# Reading the interface of a minibinder against dTTP/UTP pyrophosphatase

Our target was dTTP/UTP pyrophosphatase from the Bacteroidota/Chlorobiota group.

Target sequence: MLSHIQKYDILLASNSPRRRELLSGLGIEYQVTALPNIDESYPETLQGEEIPQYIATVKAEAYKPEMSDKTLLITADTIVWLNGKVFGKPKDKDDAKNMLRTLSGNIHTVITGVCITTQEKQISFAVSTDVSFATLDEEEIDFYVENYAPLDKAGAYGIQEWIGFVGVNGINGSYFNVMGLPIHRLYQELKHF

Starting minibinder sequence: QREKKRLFKLMAELAKLMEENFLRQFLYDEEAFIKLFHFGNQLYQLAKEGKISLENLRELIERFARMLEEGASAEEILDAFEEFLEKYQ

Co-folded model of the target and the binder:
Amino acid sequence: MLSHIQKYDILLASNSPRRRELLSGLGIEYQVTALPNIDESYPETLQGEEIPQYIATVKAEAYKPEMSDKTLLITADTIVWLNGKVFGKPKDKDDAKNMLRTLSGNIHTVITGVCITTQEKQISFAVSTDVSFATLDEEEIDFYVENYAPLDKAGAYGIQEWIGFVGVNGINGSYFNVMGLPIHRLYQELKHF
Amino acid sequence: QREKKRLFKLMAELAKLMEENFLRQFLYDEEAFIKLFHFGNQLYQLAKEGKISLENLRELIERFARMLEEGASAEEILDAFEEFLEKYQ
């Protein structure tokens, strides 16, 4: 039951259509707002879960001037993490293919950071999910990148697309977290907010 | 090569059918979606190994498309996947 937070005007600040779809699954009333242009750089000393948790918080701080005393703001950030490296959005198709060659045959971690902010309280958390790629051959990589153009996705892939069916052979954690919002954990945090 | 490209396109048709129905049928049932995901991987591996013909794979995809048009539940779709895969086990 989330009735205690319905006193707020709940606001999802995200440009991600997938996060909207996922949040709607909690059965709460909320509005979506556009995310302003935000510098998403982060200190080089941050590792793993620290990175998207920090970026989600930076997004929340950028929205604070827009908030009222009734606003409950939700921000999020998702990264692909392998061997100490963040895989962001590819620059072009060649970069996308190189990212997939690197992820091929490896277990990488998809990490989503979430920040919940009101005028009086702010909490943040991160959720990690391990994703195992089968070894992808060049024809599989070429087909996916040329037909799906995954330039808007961290790690150059969307798990719900073709590549998830042909190339992902294991998930340890939450599938929804890989899609961009850890709705089970978010529910629990809202429940205790 | 050409057979492999046809396999890729058939799997793309399957993936599109499942993605288009995600919110209506699987959003609150992560376990069901993981099963669908697993079945898709199994289909791909069997077809890649030549154990399922591309013709049989096409027929399965057409069956699922009809089931979706007729309003089949996620459970009915998953049962059909499982039934099909059992024929090739």
């Amino acid at each position: 039951m989330l009735s205690h937070i319905q006193k707020y005007d709940i606001l999802l600040a995200s440009n991600s259509p997938r996060r909207r779809e996922l949040l709607s699954g909690l059965g709460i009333e909320y509005q979506v707002t556009a995310l302003p242009n935000i510098d998403e750089s982060y200190p080089e000393t941050l590792q793993g879960e620290e990175i998207p948790q920090y970026i989600a918080t930076v997004k929340a701080e950028a929205y604070k001037p827009e908030m009222s005393d009734k606003t409950l703001l939700i921000t999020a950030d998702t990264i692909v993490w392998l061997n100490g490296k963040v895989f962001g959005k590819p620059k072009d198709k060649d970069d996308a293919k190189n990212m997939l060659r690197t992820l091929s045959g490896n277990i990488h971690t998809v990490i989503t950071g979430v920040c919940i902010t009101t005028q009086e309280k702010q909490i943040s958390f991160a959720v990690s999910t391990d994703v195992s790629f089968a070894t992808l051959d060049e024809e599989e990589i070429d087909f996916y990148v040329e037909n799906y153009a995954p330039l808007d996705k961290a790690g150059a892939y969307g798990i719900q697309e073709w590549i998830g069916f042909v190339g992902v052979n294991g998930i340890n954690g939450s599938y929804f977290n890989v899609m961009g919002l850890p709705i089970h954990r978010l529910y629990q945090e809202l429940k205790h907010f | 090569q050409r057979e492999k490209k046809r396999l890729f396109k058939l799997m793309a048709e399957l993936a599109k059918l499942m993605e288009e129905n995600f919110l209506r049928q699987f959003l609150y049932d992560e376990e069901a979606f993981i099963k669908l995901f697993h079945f898709g991987n199994q289909l791909y591996q069997l077809a890649k190994e030549g154990k399922i013909s591309l013709e049989n794979l096409r027929e399965l995809i057409e069956r699922f498309a009809r089931m979706l048009e007729e309003g089949a539940s996620a459970e009915e779709i998953l049962d059909a996947f499982e039934e099909f895969l059992e024929k090739y086990q």

Every structure and outcome here came from a prediction model, and none was confirmed by experiment.

## 1. N41A/Y44N

We began on the binder's second helix. Asn41 hydrogen-bonded to the target backbone at Phe165 and Val168, while Tyr44 bonded to target Glu140 and rested against Val166.

With alanine and asparagine in their places, the variant was predicted to bind far more weakly. Asn44 kept both partners, but Ala41 held only the main-chain bond to Phe165. The missing Val168 bond and the smaller side chain at 44 may both have mattered. The starting design remained the current lead.

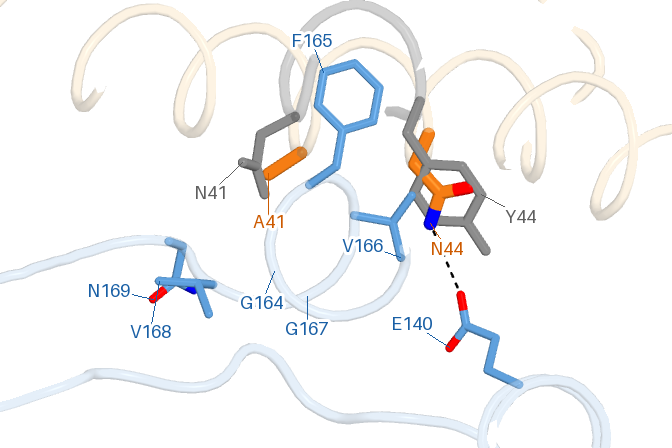
N41A/Y44N near target Glu140, Phe165, Val166 and Val168, with old side chains in gray, new ones in orange and target residues in blue. Here and below, any dashes link polar atoms that lie close in one sampled model; a bond that most other predictions lack is treated as absent in the text.

## 2. Q1G/F37L

Gln1, at the binder's tip, only grazed target Glu139. Phe37, on the second helix, sat against target Ile159, Gly164, Val168 and Ile171.

This pair outperformed the start in silico and became the current lead. Gly1 stayed peripheral, while Leu37 kept Ile159 and Gly164 and traded the other contacts for Phe165. Perhaps the site suited something smaller than an aromatic ring, though the substitutions were not tested apart.

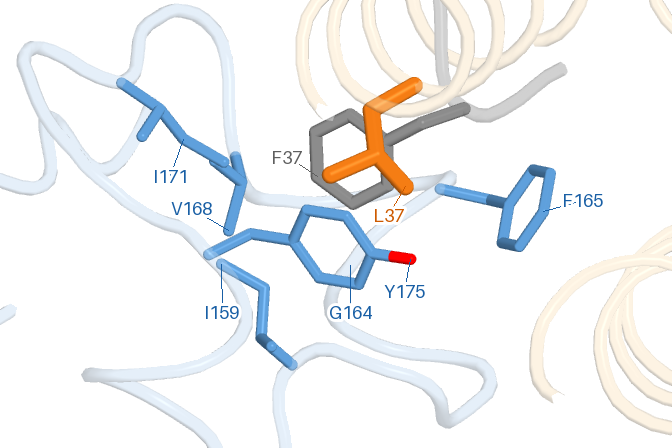
F37L among target Ile159, Gly164, Phe165, Val168 and Ile171.

## 3. A15E/L37Q

Next, two nonpolar binder residues turned polar. Ala15, on the first helix, had touched target Phe165, and Leu37 had lain against Ile159, Gly164 and Phe165.

The combination was expected to enhance affinity, and it was carried forward as the current lead. Glu15 hydrogen-bonded to target Tyr148 and stretched along Glu161, Trp162 and Phe165. Gln37 bonded to the target backbone at Gly164 and Val168 while contacting Val168, Ile171 and Tyr175. An amide can satisfy backbone groups as leucine cannot, so the gain plausibly came from adding hydrogen bonds to packing, at either position or both.

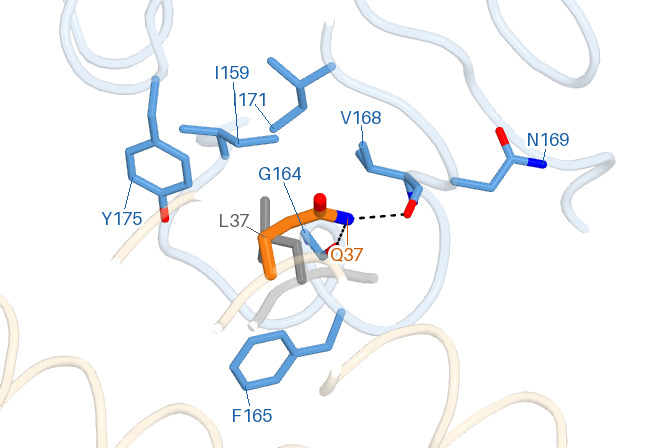
L37Q beside target Gly164, Val168, Ile171 and Tyr175.

## 4. Q25T/Q37L

Binder Gln25, on the first helix, had no lasting contact with the target, whereas Gln37 held those backbone bonds to Gly164 and Val168.

By the score, the variant was inferior to the current lead. Thr25 remained uninvolved, and Leu37 touched only Gly164. Binder Glu30 also lost target Ser174, although new contacts formed nearby. With position 25 away from the interface, the lost amide at 37 seemed the likelier cause.

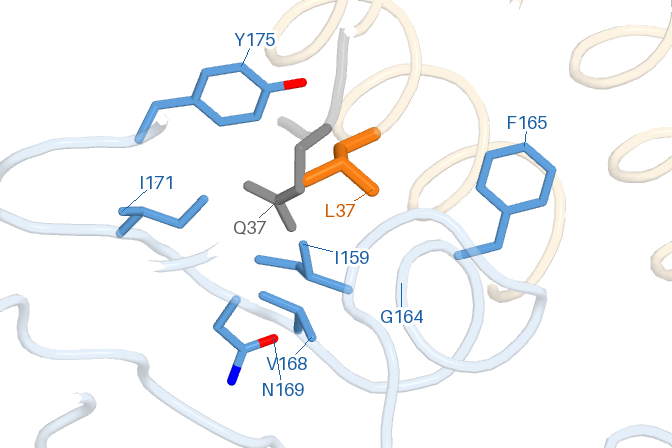
Q37L with target Gly164, Val168 and Ile171.

## 5. I34A/Q45I

Here both substitutions fell on the binder's second helix, where Ile34 brushed target Gly173 and Tyr175, and Gln45 skimmed Val166.

Predicted affinity was essentially unchanged, so the current lead stood. Ala34 still just reached Tyr175, and Ile45 found no stable partner. These fringe positions apparently contributed little.

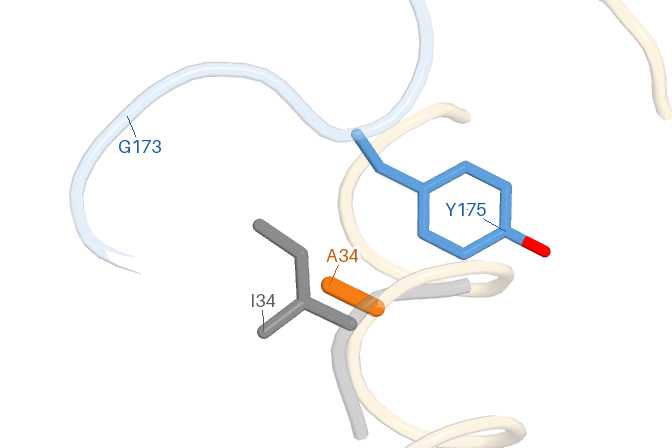
I34A near target Gly173 and Tyr175.

## 6. K4H/Y44F

That brought us to an acidic patch on the target. Lys4, on the binder's first helix, formed salt bridges with Asp137 and Glu139, and the hydroxyl of binder Tyr44 bonded to Glu140.

Together, the substitutions were predicted to be harmful. His4 offered Glu139 a hydrogen bond but no salt bridge, and Phe44 lay against Glu140 and Val166 without bonding. Binder Glu15 also lost its bond to Tyr148. Histidine is mostly neutral and phenylalanine lacks the hydroxyl, so either could have matched these carboxylates less well.

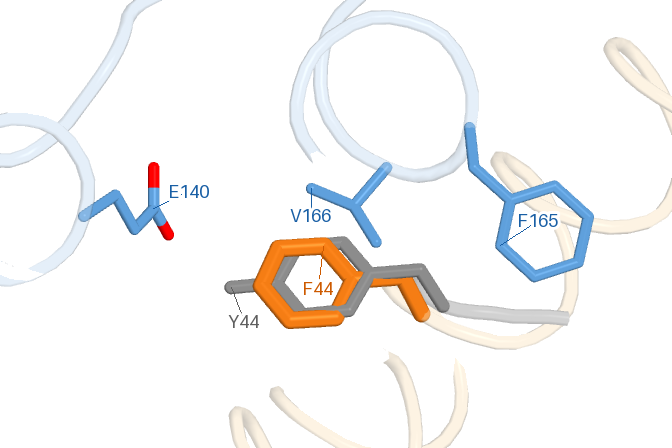
Y44F beside target Glu140, Phe165 and Val166.

## 7. Q37F/N41A

Binder Gln37 and Asn41 sat one helical turn apart, and between them they bonded to the target backbone at Gly164, Phe165 and Val168.

Replacing both was expected to reduce affinity sharply. Phe37 met target Gln160, Gly164, Phe165 and Tyr175, while Ala41 made only a main-chain bond to Phe165. Nonpolar contact, it seemed, could not make up for the amides.

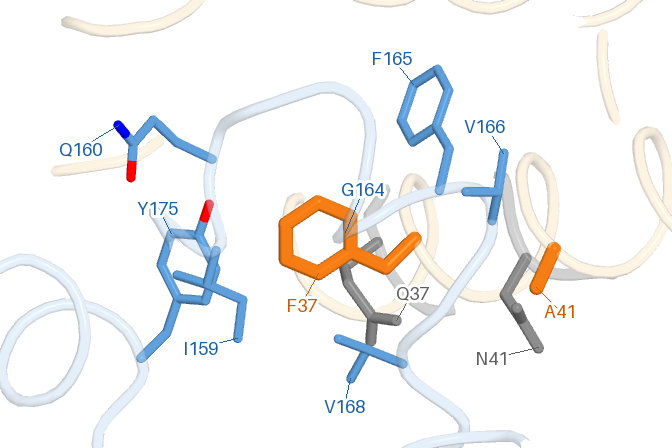
Q37F/N41A near target Gln160, Gly164, Phe165, Val168 and Tyr175.

## 8. L36F/Y44N

On the binder's second helix, Leu36 leaned on target Phe165, and Tyr44 spanned Glu140 and Val166.

The variant underperformed the current lead by a wide margin in silico. Phe36 still touched Phe165, but Asn44 kept only Val166, and binder Lys48 lost its salt bridge to target Asp137. Asparagine was probably too small to stand in for tyrosine. Both variants carrying Y44N fell far behind, although neither isolated it.

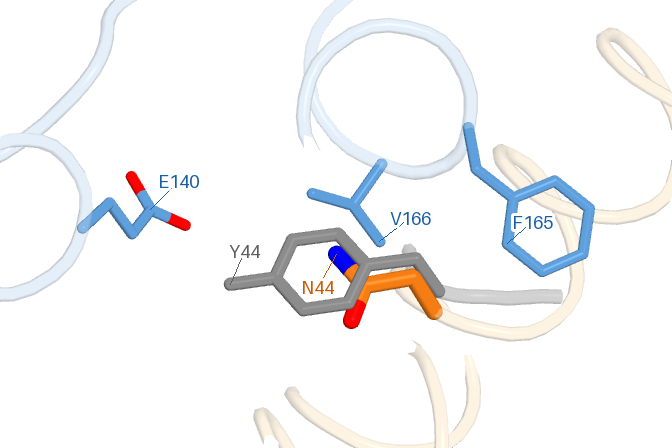
Y44N with target Glu140, Phe165 and Val166.

## 9. Q37L/N41V

We returned to the binder amides that bonded to target Gly164, Phe165 and Val168, this time with leucine and valine as replacements.

Weaker binding was predicted. Leu37 settled against target Ile159, Gly164 and Phe165, and Val41 touched Val166 and made a main-chain bond to Phe165. Both found surface to cover, but neither side chain could hydrogen-bond, which likely explained the decline.

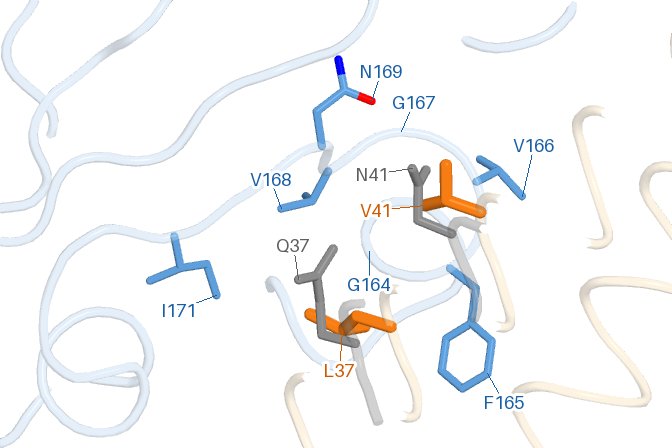
Q37L/N41V along target Gly164, Phe165, Val166 and Val168.

## 10. Q37F/Y44V

This variant altered binder Gln37, with its bonds to the target backbone, and Tyr44, the partner of target Glu140 and Val166.

It was far inferior by the score. Phe37 contacted just Gly164 and Phe165, while Val44 kept Val166 and no longer reached Glu140. Giving up polar contacts at two separate sites may have compounded the cost.

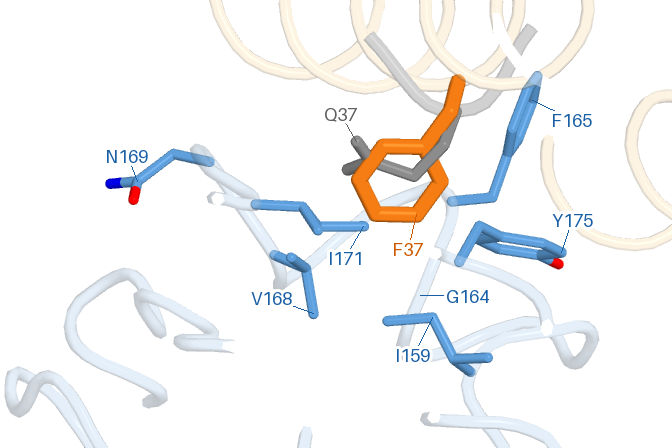
Q37F among target Gly164, Phe165, Val168 and Tyr175.

## 11. E19T/F33I

Glu19, on the binder's first helix, made only glancing contact with target Gln160. Phe33, on the second, lay against the target's aromatic Tyr175 and Phe176.

The substitutions were predicted to be harmless, but brought no gain and were not kept. Thr19 stayed marginal, and Ile33 retained both aromatic neighbours. That suggested hydrophobic bulk was enough at position 33, with or without a ring.

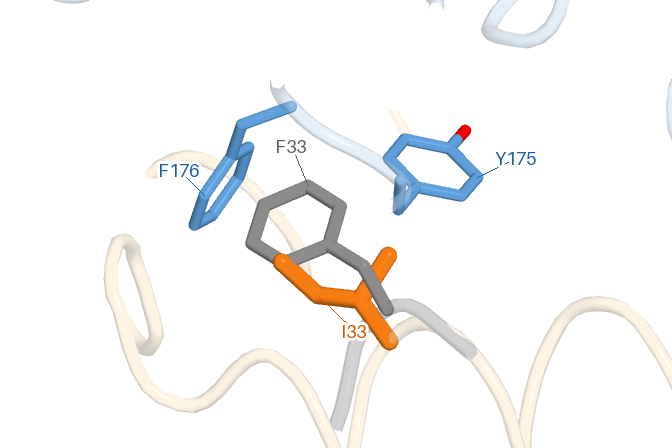
F33I against target Tyr175 and Phe176.

## 12. K4R/E30V

Binder Lys4 paired with target Asp137 and Glu139. Glu30, early in the binder's second helix, hydrogen-bonded to target Ser174 and to the backbone of Tyr175 and Phe176.

This variant was predicted to bind more weakly. Arg4 kept the salt bridges and added one to Glu140, but Val30 merely touched Phe176. A carboxylate is well suited to accepting bonds from hydroxyl and backbone NH groups, so its removal was the more plausible cause.

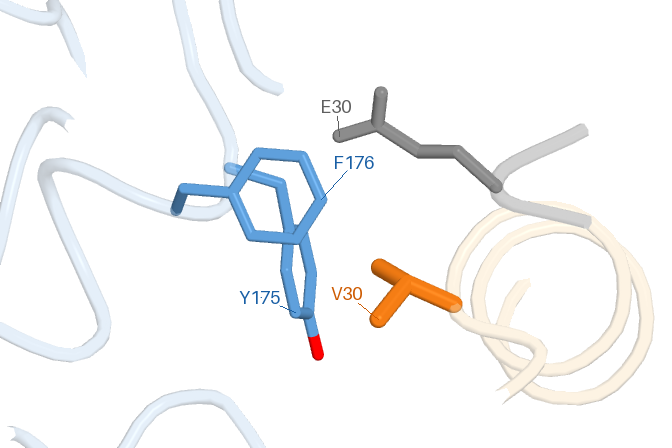
E30V near target Tyr175 and Phe176, with the old binder laid onto the new pose.

## 13. Q37L/G40A

Here binder Gln37, bonded to target Gly164 and Val168, changed along with Gly40, which scarcely reached Phe165 from the same helix.

In silico, the pair underperformed the current lead. The new methyl group of Ala40 met Phe165, and Leu37 lay against Ile159, Gly164 and Phe165. Any benefit from the methyl was presumably outweighed by the lost bonds and by packing lost elsewhere.

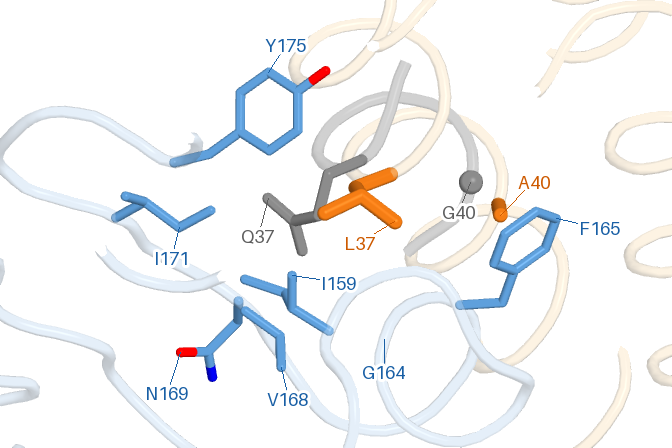
Q37L/G40A beside target Ile159, Gly164, Phe165 and Val168.

## 14. K4F/Q37L

Hydrophobic residues next replaced binder Lys4, the salt-bridge partner of target Asp137 and Glu139, and Gln37, which held the backbone of Gly164 and Val168.

The change was expected to reduce affinity. Phe4 hardly met Glu139, and Leu37 touched Gly164 and Val168 without bonding to them. A phenyl ring offers acids little, but every variant carrying Q37L had fallen behind, so the share due to K4F remained unclear.

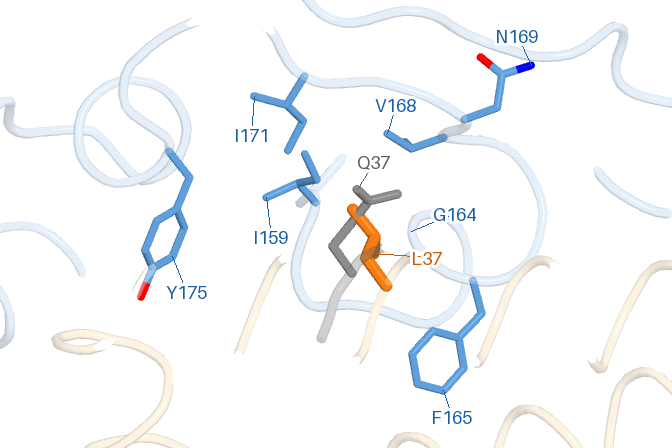
Q37L near target Gly164, Val168, Ile171 and Tyr175.

## 15. E15Q/Q37V

Binder Glu15 bonded to target Tyr148, while Gln37 combined its backbone bonds with packing against Val168, Ile171 and Tyr175.

These substitutions were predicted to be harmful. Gln15 kept its packing but exchanged the Tyr148 bond for one to the backbone of target Gln160. Val37 also kept its packing partners, with no hydrogen bonds. Since both residues still covered the same neighbours, the particular polar contacts probably made the difference.

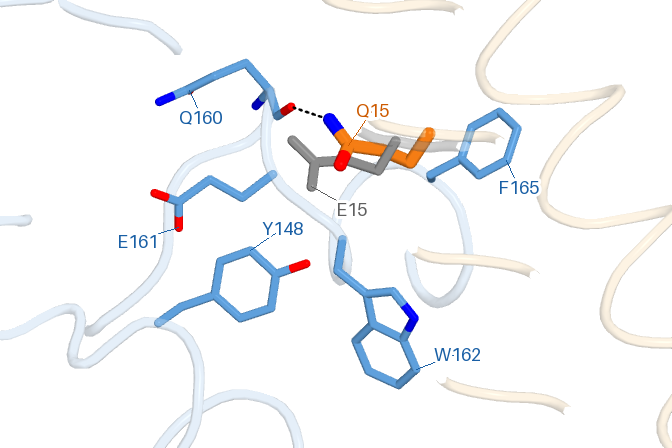
E15Q among target Tyr148, Gln160, Glu161, Trp162 and Phe165.

## 16. K4R/E15D

Both substitutions lay on the binder's first helix, where Lys4 engaged target Asp137 and Glu139, and Glu15 reached Tyr148.

By the score, the variant was level with the current lead, which stayed in place. Arg4 again added a salt bridge to Glu140. Asp15 preserved the Tyr148 bond and gained one to the backbone of target Trp162. Keeping each charge appeared sufficient, though the contacts did not explain why the extra bonds brought no gain.

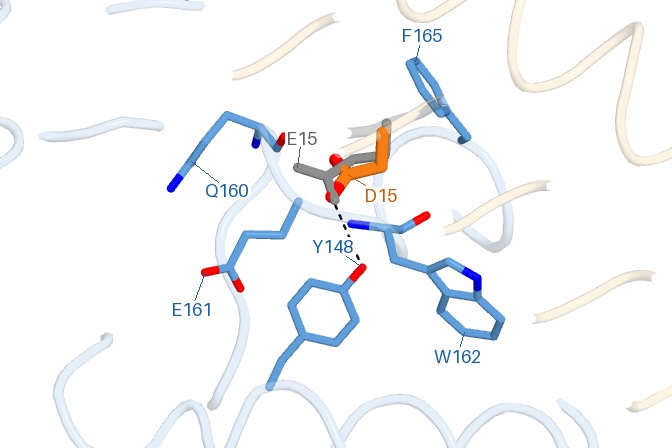
E15D with target Tyr148, Glu161, Trp162 and Phe165.

## The final design and what the predictions favored

The best design overall was the third variant, which carried Q1G/A15E/F37Q relative to the start and was predicted to bind far more tightly, with a confidently modelled interface.

Final sequence: GREKKRLFKLMAELEKLMEENFLRQFLYDEEAFIKLQHFGNQLYQLAKEGKISLENLRELIERFARMLEEGASAEEILDAFEEFLEKYQ

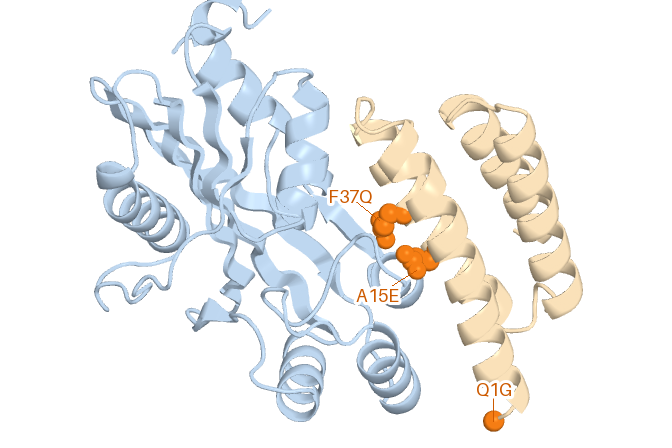
The final complex, with the target in pale blue, the binder in pale orange and side chains that differ from the start as orange spheres.

So what did this target want? Substitutions came in pairs, so each lesson about a single position was an inference. Most consistently, the predictions favored binder side chains that hydrogen-bonded to the target backbone, above all Gln37 and Asn41 along the stretch from Gly164 to Val168. On thinner evidence, they favored binder Glu30 facing target Ser174 to Phe176, and an acidic residue of either length at binder position 15 facing Tyr148.

At the target's acidic patch of Asp137, Glu139 and Glu140, they favored lysine or arginine at binder position 4 and tyrosine at 44. Position 33 accepted phenylalanine or isoleucine, and fringe positions 19, 34 and 45 tolerated the changes tried. Binder Phe8, against target Phe143 and Trp162, and Lys48, at the acidic patch, also belonged to the interface but were never varied.

The predictions argued against removing the charge at 4, shrinking Tyr44, and putting nonpolar side chains at 30, 37 or 41. Even amid hydrophobic target residues, they favored a polar side chain that could both pack and bond to the backbone.